# Antibody Fv Mutants against an Acyl Carrier Protein

Target, an acyl carrier protein from Actinomycetes (possibly one domain of a longer protein): MNKTDVVAVIIEELGARGCHLSGADLESDLIGAGMNSVNLVRVLSSLENRFDIEFDSSGFFTRPVTIARLEAEITSRVG

Starting antibody Fv, heavy chain (HC) and light chain (LC), each numbered sequentially from its first residue: VH: QVQLVQSGAEVKKPGASVKVSCKASGYSFRDSIMHWVRQAPGQGLEWMGYILADNGDTEYNQKFKDRVTMTRDTSTSTVYMELSSLRSEDTAVYYCARVNIYNQRNMYWGQGTLVTVSS VL: DVVMTQSPLSLPVTLGQPASISCRSSQSVVDSDGDTMLHWFQQRPGQSPRRLIYKVSNRISGVPDRFSGSGSGTDFTLKISRVEAEDVGVYYCSQDLDGRMTFGGGTKVEIK

Predicted starting complex, target first:
Amino acid sequence: MNKTDVVAVIIEELGARGCHLSGADLESDLIGAGMNSVNLVRVLSSLENRFDIEFDSSGFFTRPVTIARLEAEITSRVG
Amino acid sequence: QVQLVQSGAEVKKPGASVKVSCKASGYSFRDSIMHWVRQAPGQGLEWMGYILADNGDTEYNQKFKDRVTMTRDTSTSTVYMELSSLRSEDTAVYYCARVNIYNQRNMYWGQGTLVTVSS
Amino acid sequence: DVVMTQSPLSLPVTLGQPASISCRSSQSVVDSDGDTMLHWFQQRPGQSPRRLIYKVSNRISGVPDRFSGSGSGTDFTLKISRVEAEDVGVYYCSQDLDGRMTFGGGTKVEIK
């Protein structure tokens, strides 16, 4: 699965919760872009299920959550 | 075990502000969503908002958004709820409640803080 | 906001008999993953609330199996199969579909 496919899935999951972004928004802080923390955690849970991965859950929000970050973390864990 | 200990009861005049604290122990503070819920005497539960302990992100009930501020201090594992421009209708017990952000199954409540607003 | 409506407001029950509490949401509370974000709380006299059931039917650890939740769409039910004296209190349904909680008005359960 390539980077473009992963990004498309992330954008789809964000859109399902009312956050409508595109490939031009890879570095946008998702909380600042219309996601609240509860809905963002629900997006993370959906992505874990779709890619059969586990994010590091402790202290996840100490850094901004962006599409680019999610893609990199997903890609590093898919195996 | 998770414990939430709130500050003591307050008596305020109309127009004043109140700041209620909620100190967490027994689990990772930074993995918490901290809700604030109030209950007027003889009435039901009213959600006021939450704060994410990790980064301080807040979500407020629109009813209160011009008067409520939630903050946290990670060094003391404490959240605060401040309500300004108090009215007699703000007389209530104020609860903090903790949910782990990553599973959101269990919810742990503080003991409540009575705030009385009277002239 | 999602309005939660409970009935009855007051429910006197004979000890050992069943109790049933209804909750209706003004709109769907099903998230995009298919989870129904409907929860039940108990508040005993003089105590803080506690969660009994999450996501319609899942009991919190330590909640007796005489408590059960059911429902779908916008209509939900909390049942107590045999009411005990310790079950006196006010019961609330709640939703948090978009991270913003709303509560029903409560149902006061009393022994008659």

Every structure and every binding outcome below is computed, not measured.

## LC and HC loops around the target's Arg17, Ser37 and Phe61

Mutant 1. A change is made to the starting design, which is the first running best: glutamine in place of LC Asp31 (CDR1) and arginine in place of LC Leu97 (CDR3). The predicted outcome for binding is a large decline. In the running best, Asp31 forms a salt bridge with the target's Arg17, and the backbone of Leu97 hydrogen-bonds to the target's Arg42. The mutant has no reliably predicted pose, so its new contacts can't be read. Glutamine has no charge to offer Arg17, and the new arginine probably repels Arg42. The running best stays as it was.

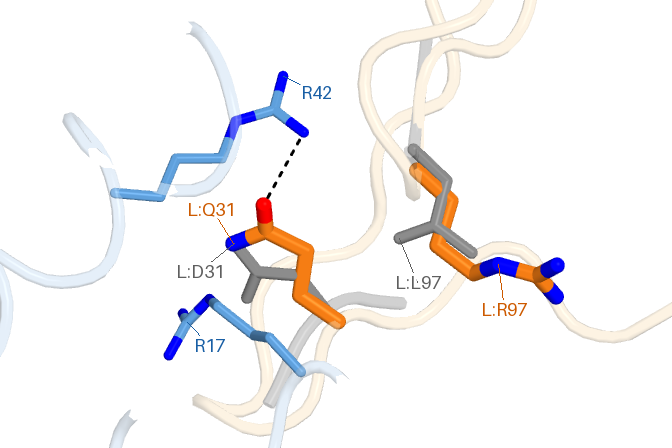
LC glutamine in place of Asp31 and arginine in place of Leu97, with old side chains in gray, new ones in orange and the target's Arg17 and Arg42 in blue. Each close-up shows one of several predicted models, with close polar atoms joined by dashes; some don't hold up in repeat predictions, and the text doesn't count them.

Mutant 2. The binder is altered by serine in place of HC Asp54 and asparagine in place of HC Asp57, both in CDR2. Its grip on the target is predicted to be loosened. Asp54 lies against the target's Gly59 and Phe61 and hydrogen-bonds to the backbone of Phe61. Asp57 touches Ile31 and hydrogen-bonds to Ser37, both to its side chain and to its backbone. No trustworthy pose shows what replaces these contacts. Serine is smaller than aspartate and uncharged, so it may be a poor substitute at 54, but the two substitutions are not separated. Neither is kept.

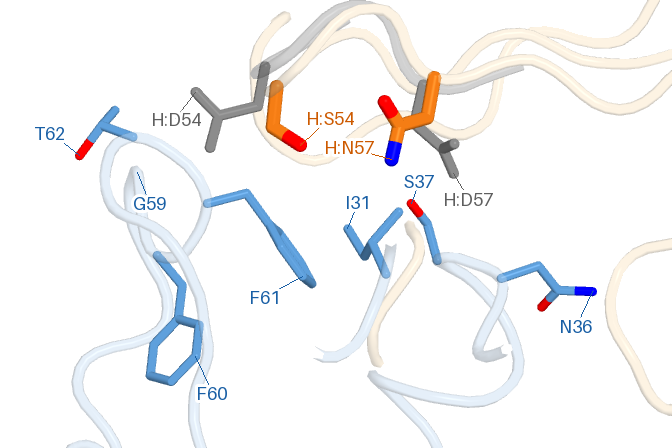
HC serine in place of Asp54 and asparagine in place of Asp57, laid onto the earlier design's pose, near the target's Ile31, Ser37 and Phe61.

Mutant 3. The affinity conferred by serine in place of HC Tyr102 (CDR3) and threonine in place of LC Asp33 (CDR1) is predicted to trail that of the running best. Tyr102 rests on the target's Ser57 and hydrogen-bonds to its backbone. Asp33 has mixed surroundings: a salt bridge with Arg17 and a hydrogen bond to Ser46, but also the like charge of Glu13 nearby. The mutant's own contacts remain unresolved. Serine lacks tyrosine's large aromatic ring, a likely loss at 102, though the share due to threonine is unknown. The running best is unchanged.

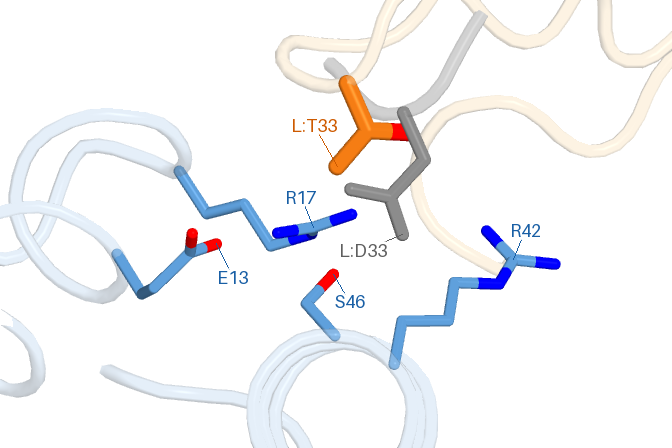
LC threonine in place of Asp33, near the target's Glu13, Arg17 and Ser46.

Mutant 4. A change is made to the binder: asparagine in place of HC Asp31 (CDR1) and threonine in place of LC Ser32 (CDR1). The expected outcome for binding is a large decline. Before the change, HC Asp31 only grazes the target's Ser57 and Ser58, while LC Ser32 hydrogen-bonds to Arg17. Both substitutions are modest in size, and the model gives no dependable pose for the pair. The known contacts do not explain so large a drop. Both original residues stay.

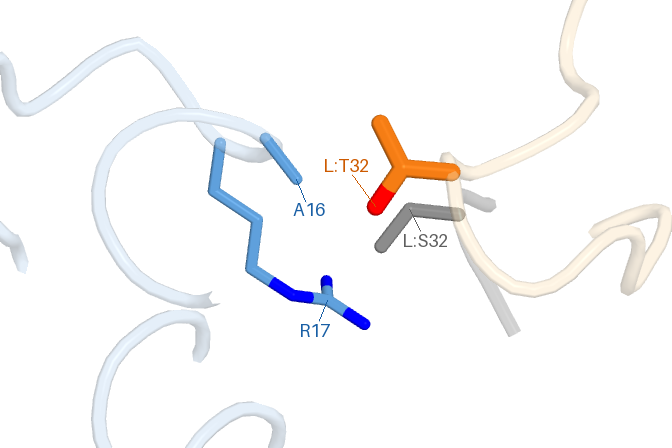
LC threonine in place of Ser32, near the target's Ala16 and Arg17.

Mutant 5. The binder is altered by three HC substitutions: histidine in place of Tyr50 and phenylalanine in place of Asp54, both in CDR2, and glutamine in place of Ile101 in CDR3. Its grip on the target is predicted to be greatly loosened. Tyr50 touches the target's Val38 and hydrogen-bonds to the backbone of Ser37, Asp54 serves Gly59 and Phe61, and Ile101 lies against Val41 and Phe61. The replacements have no well-defined pose. Polar glutamine is probably a poor match for the nonpolar Val41 and Phe61, but any of the three could be responsible. None is carried forward.

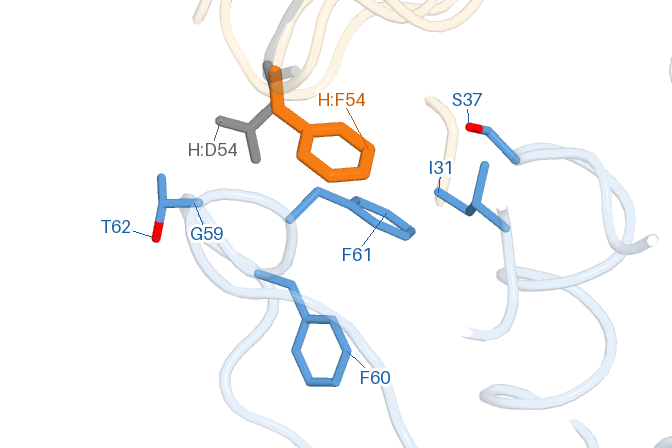
HC phenylalanine in place of Asp54, laid onto the earlier design's pose, near the target's Gly59, Phe61 and Thr62.

## HC CDR2 and CDR3, with LC CDR1

Mutant 6. The affinity conferred by serine in place of HC Asp57 (CDR2) and leucine in place of LC Val29 (CDR1) is predicted to exceed that of the running best. Ser57 keeps a hydrogen bond to the target's Ser37 but gives up the contact with Ile31 and the bond to the backbone of Ser37. LC residue 29 has no lasting contact with the target before or after. LC Ser32 also loses its hydrogen bond to Arg17. The contacts, fewer than before, do not explain the gain. Both substitutions enter the new running best.

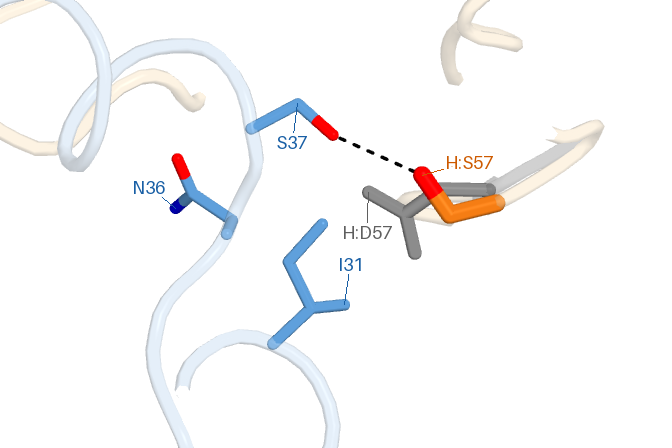
HC serine in place of Asp57, near the target's Ile31, Asn36 and Ser37.

Mutant 7. A change is made to the new running best, all in the HC: valine in place of Leu52 (CDR2), with leucine in place of both Tyr102 and Gln104 (CDR3). The predicted outcome for binding is a decline. Val52 only brushes the target's Ser37 and Phe61, where Leu52 had fuller contact. Tyr102, which in this running best touches Ser57, Phe60 and Phe61 and hydrogen-bonds to the backbone of Phe60, gives way to a leucine that reaches Ser57 alone. Leu104 gains contact with Val41, while Ile33 loses Val38. Leucine's lack of an aromatic ring probably costs contact at 102, though the substitutions were made together. All three are dropped.

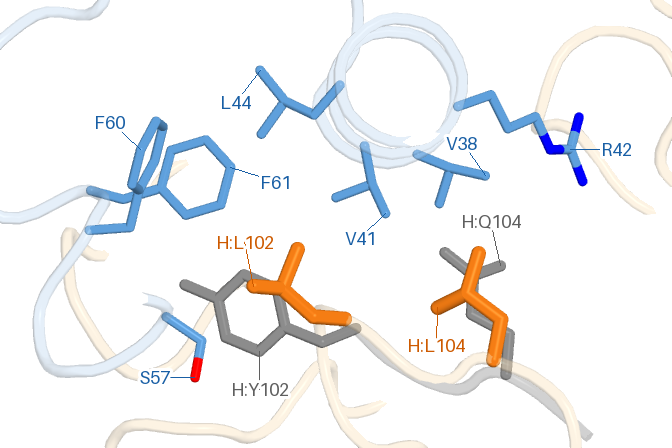
HC leucine in place of Tyr102 and Gln104, near the target's Val41, Ser57, Phe60 and Phe61.

Mutant 8. The binder is altered by aspartate in place of HC Tyr102 (CDR3) and leucine in place of LC Ser32 (CDR1). Its grip on the target is predicted to be greatly loosened. Tyr102 has the contacts with Ser57, Phe60 and Phe61 just described, and LC Ser32 now sits against the target's Ala16. The modelled pose is too uncertain to show what follows. Aspartate is small and charged, so it probably cannot stand in for tyrosine beside two phenylalanines. The part played by Leu32 stays open, and the running best is retained.

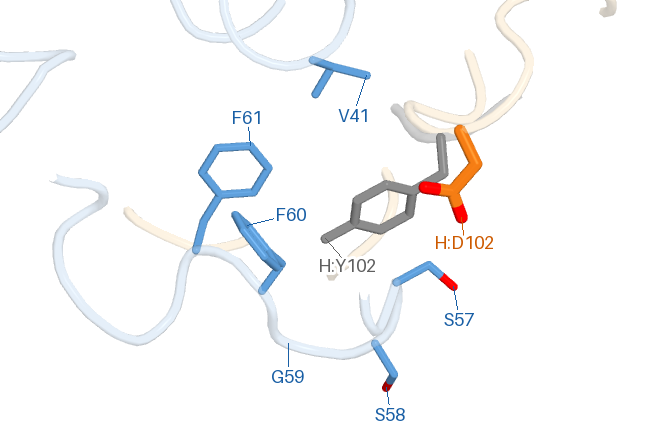
HC aspartate in place of Tyr102, laid onto the earlier design's pose, near the target's Ser57, Phe60 and Phe61.

Mutant 9. The affinity conferred by threonine in place of HC Tyr50 (CDR2) and tyrosine in place of LC Ser32 (CDR1) is predicted to trail that of the running best by a wide margin. Tyr50 is a busy residue here: it touches the target's Ser37 and Val38, and hydrogen-bonds to Asn36 and to the backbone of Ser37 and Val38. LC Ser32 makes its small contact with Ala16. No clear pose emerges for the mutant. Threonine is much smaller than tyrosine and probably cannot cover the same ground, but the bulky Tyr32 may also do harm. Neither is kept.

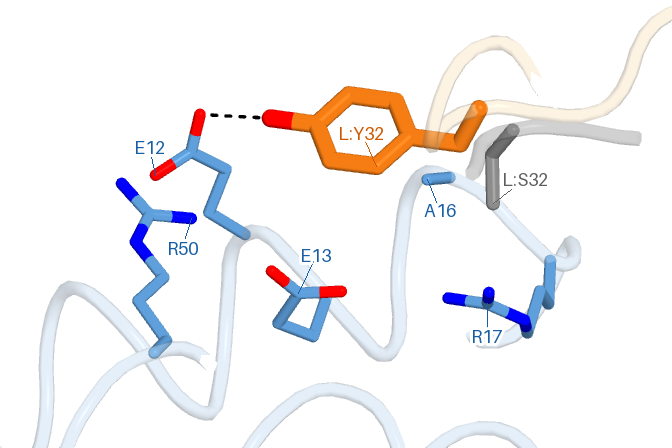
LC tyrosine in place of Ser32, near the target's Glu13, Ala16 and Arg17.

Mutant 10. A change is made to the binder: aspartate in place of HC Glu59 (CDR2), arginine in place of HC Ile101 (CDR3) and leucine in place of LC Asp31 (CDR1). The predicted outcome for binding is a large decline. Glu59 touches the target's Asn36, Ile101 lies against Ser37, Val41 and Phe61, and LC Asp31 holds its salt bridge with Arg17. The new contacts cannot be read with any assurance. Leucine has no charge with which to pair with Arg17, and arginine is an unlikely partner for Val41 and Phe61. The individual shares are unknown, and the running best stands.

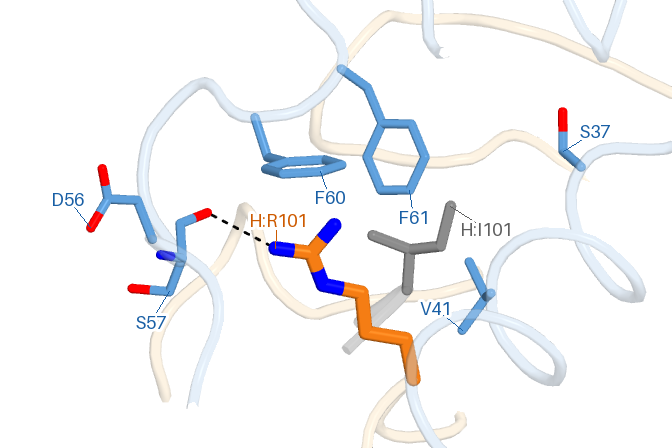
HC arginine in place of Ile101, near the target's Ser37, Val41 and Phe61.

## HC CDR2 over Ile31, Ser37 and Phe61

Mutant 11. The binder is altered by asparagine in place of HC Leu52 and aspartate in place of HC Ser57, which restores the starting residue at 57. Its grip on the target is predicted to be tightened. Asn52 gives up Phe61 but keeps touching the target's Ser37 and adds a hydrogen bond to it. Asp57 recovers its contact with Ile31 and its bond to the backbone of Ser37, and still bonds to the Ser37 side chain. Elsewhere, HC Asp31 gains Ser58 and the backbone of Gly59, and Tyr102 gains Ser58. Two polar side chains beside a serine are a plausible reason for the gain, shared between them. Both join the running best, which still carries LC Leu29.

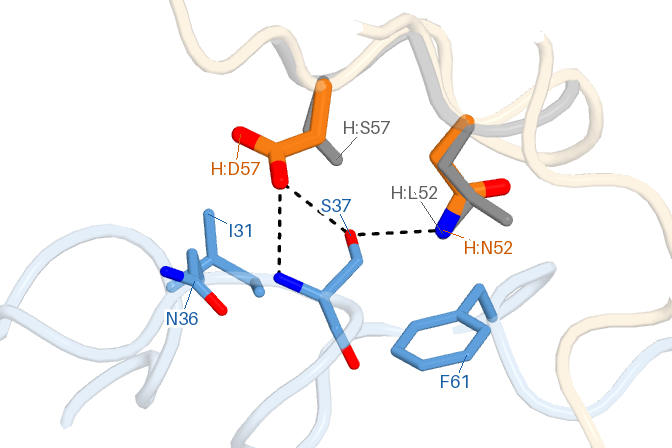
HC asparagine in place of Leu52 and aspartate in place of Ser57, near the target's Ile31, Ser37 and Phe61.

Mutant 12. The affinity conferred by leucine in place of HC Asn52 and asparagine in place of HC Asp57 is predicted to fall far below that of the running best. Leu52 touches the target's Phe61 but loses Ser37, and Asn57 merely skims Ile31 and Ser37, with no hydrogen bond. HC Asp31 also loses Ser58 and Gly59, and Tyr50 loses its bond to Asn36. The likely cost is the hydrogen bonding to Ser37, given up at both positions at once. Asn52 and Asp57 remain.

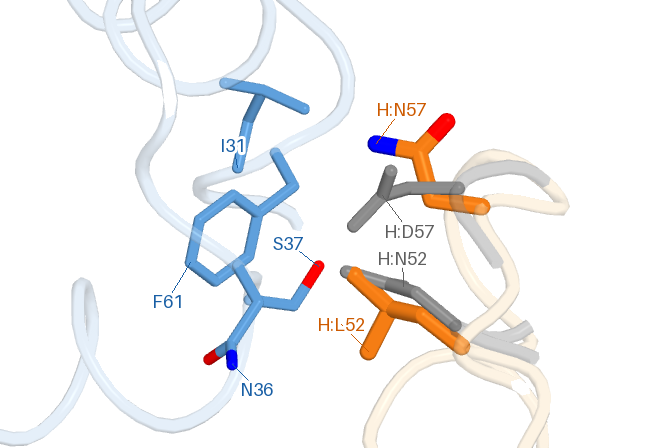
HC leucine in place of Asn52 and asparagine in place of Asp57, near the target's Ile31, Ser37 and Phe61.

Mutant 13. A change is made to the binder: histidine in place of HC Ile33 (CDR1), tyrosine in place of HC Asp54 and histidine in place of HC Asp57 (both CDR2). The predicted outcome for binding is a large decline. Beforehand, Ile33 touches the target's Val38, Asp54 touches Phe61 and hydrogen-bonds to Thr62 and to the backbone of Phe61 and Thr62, and Asp57 serves Ile31 and Ser37. In the mutant the binder is modelled in a different place, and none of the three new side chains holds a lasting contact. Bulky rings are probably poor replacements for two compact, charged aspartates, though His33 may contribute. All three are rejected.

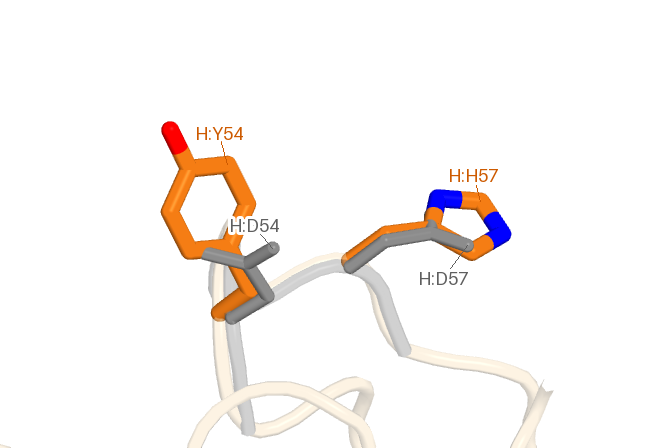
HC tyrosine in place of Asp54 and histidine in place of Asp57, with the old binder laid onto the new pose and no target residue close enough to be drawn.

Mutant 14. The binder is altered by aspartate in place of HC Asn55 and leucine in place of HC Asp57, both in CDR2. Its grip on the target is predicted to be greatly loosened. Asp55 still touches the target's Phe61, as Asn55 did. Leu57 keeps Ile31 but loses every hydrogen bond to Ser37, as a nonpolar side chain must. Tyr102 gains a bond to the backbone of Ser57, while HC Asp31 loses Ser58 and Gly59, and Asp54 loses the backbone of Thr62. The losses at 57 are the likelier cause, without proof. The running best is kept.

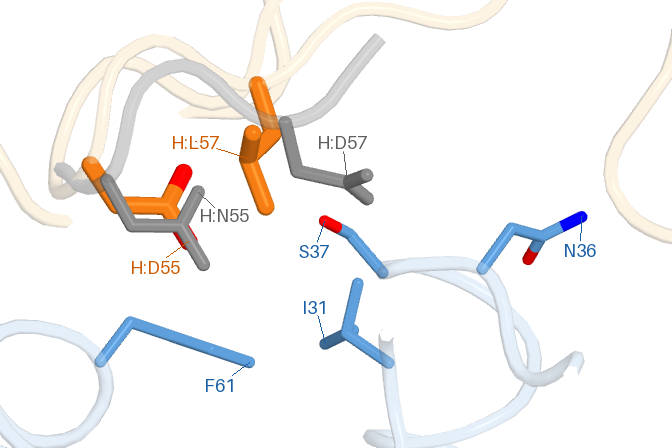
HC aspartate in place of Asn55 and leucine in place of Asp57, near the target's Ile31, Ser37 and Phe61.

## LC CDR1 and CDR3 near Arg42, with HC CDR2 and CDR3

Mutant 15. The affinity conferred by leucine in place of HC Gln104 (CDR3), glutamine in place of LC Asp33 and leucine in place of LC Met37 (both CDR1) is predicted to exceed that of the running best. Gln33 keeps the hydrogen bond to the target's Ser46 and now rests on it, while the salt bridge with Arg17 goes, along with the like charge near Glu13. Leu37 settles against Arg42, which Met37 hardly met. Leu104 stays marginal, near Val38 and Arg42. HC Tyr102 gains the backbone of Gly59, and LC Ser32 loses its bond to Arg17. Relief from the repulsion at Glu13 may help, but the gain belongs to the set. All three substitutions are carried forward.

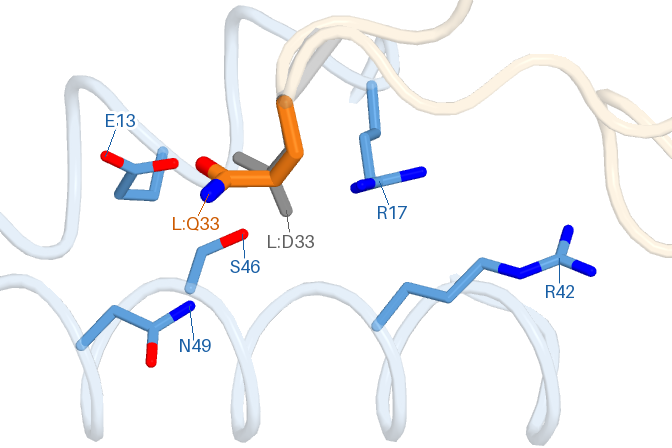
LC glutamine in place of Asp33, near the target's Glu13, Arg17 and Ser46.

Mutant 16. A change is made to the binder: lysine in place of HC Leu104 (CDR3) and asparagine in place of LC Asp96 (CDR3). The predicted outcome for binding is a large decline. Asp96 grips the target's Arg42 twice, with a salt bridge from its side chain and a hydrogen bond from its backbone. In the mutant the binder is again modelled elsewhere, and neither new residue keeps a lasting contact. Removing a negative charge and adding a positive one near Arg42 is probably unfavorable, with the blame undivided. Leu104 and Asp96 stay.

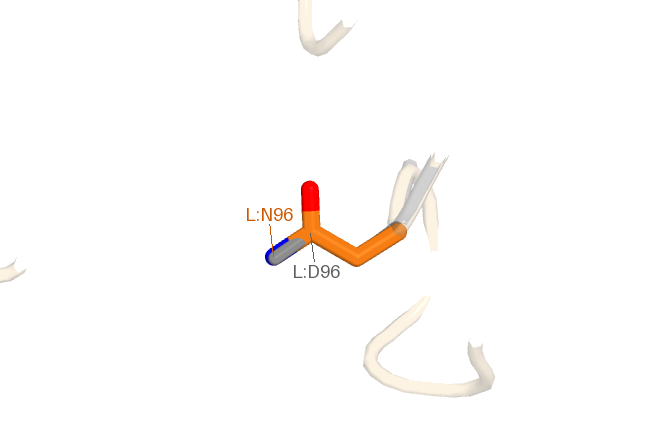
LC asparagine in place of Asp96, with the old binder laid onto the new pose and no target residue close enough to be drawn.

Mutant 17. The binder is altered by asparagine in place of HC Asp54 (CDR2) and asparagine in place of LC Asp98 (CDR3). Its grip on the target is predicted to be loosened. Asn98 keeps the same hydrogen bonds, made by its backbone to the target's Asn36 and Asn39. Asn54 still touches Phe61 and bonds to the backbone of Thr62, but loses Gly59, the backbone of Phe61 and the bond to the Thr62 side chain. HC Arg30 loses Thr62 and Asn55 loses Phe61, while LC Asp31 gains a further contact with Arg17. The loss of charge at 54 is the likelier cause, since the contacts at 98 hold. Neither substitution is kept.

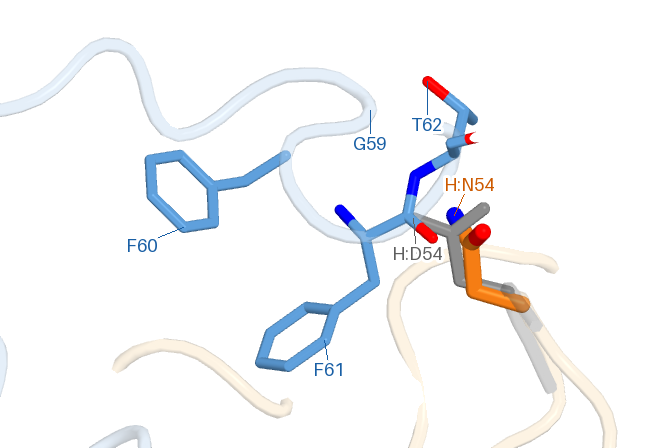
HC asparagine in place of Asp54, near the target's Gly59, Phe61 and Thr62.

The overall best is therefore mutant 15, predicted to bind far better than the starting design. It differs from the start by HC Asn52 and Leu104 and by LC Leu29, Gln33 and Leu37; HC residue 57 is aspartate again.

Final design, HC and LC: VH: QVQLVQSGAEVKKPGASVKVSCKASGYSFRDSIMHWVRQAPGQGLEWMGYINADNGDTEYNQKFKDRVTMTRDTSTSTVYMELSSLRSEDTAVYYCARVNIYNLRNMYWGQGTLVTVSS VL: DVVMTQSPLSLPVTLGQPASISCRSSQSLVDSQGDTLLHWFQQRPGQSPRRLIYKVSNRISGVPDRFSGSGSGTDFTLKISRVEAEDVGVYYCSQDLDGRMTFGGGTKVEIK

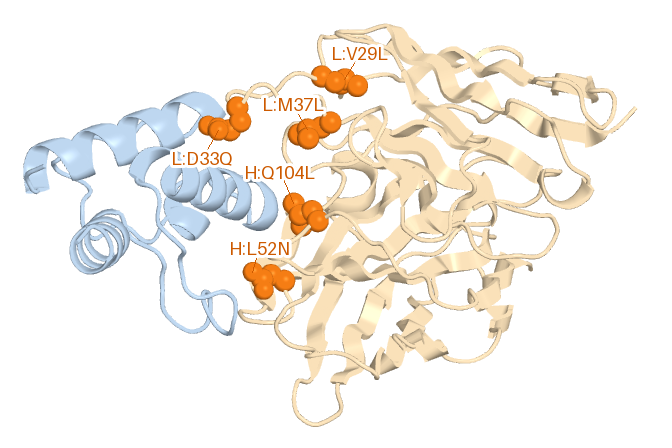
The whole final complex, with the target in pale blue, the binder in pale orange and the side chains that differ from the start as orange spheres.

## What this target wants from a binder

The predictions favor compact polar side chains in HC CDR2 facing the target's Ser37. Asparagine at 52 and aspartate at 57 do best together. Serine at 57 also appears in an improved design, so a negative charge there is not strictly required, but asparagine, histidine and leucine all appear in weaker mutants. Aspartate at 54 suits the stretch from Gly59 to Thr62; serine, asparagine and two aromatic residues there all accompany declines.

Tyrosines are favored at HC 50, over Asn36 to Val38, and at HC 102, over Ser57 to Phe60. Every smaller replacement tried at either position comes with a decline. Isoleucine at HC 101 suits Val41 and Phe61, where polar or charged substitutes are best avoided.

On the light chain, the predictions favor negative charge facing the target's arginines: Asp31 for Arg17 and Asp96 for Arg42. Added positive charge near Arg42 is a poor bet. At LC 33, close to both Glu13 and Arg17, neutral glutamine does well while threonine appears in a weaker mutant, so a side chain that still reaches Ser46 seems preferable. LC Ser32 is best left small, since three larger residues there all accompany large declines.

These lessons carry doubt, because every mutant combined at least two substitutions and none was tested alone. The gains accompanying LC Leu29, LC Leu37 and HC Leu104 in particular cannot be assigned to any one of them.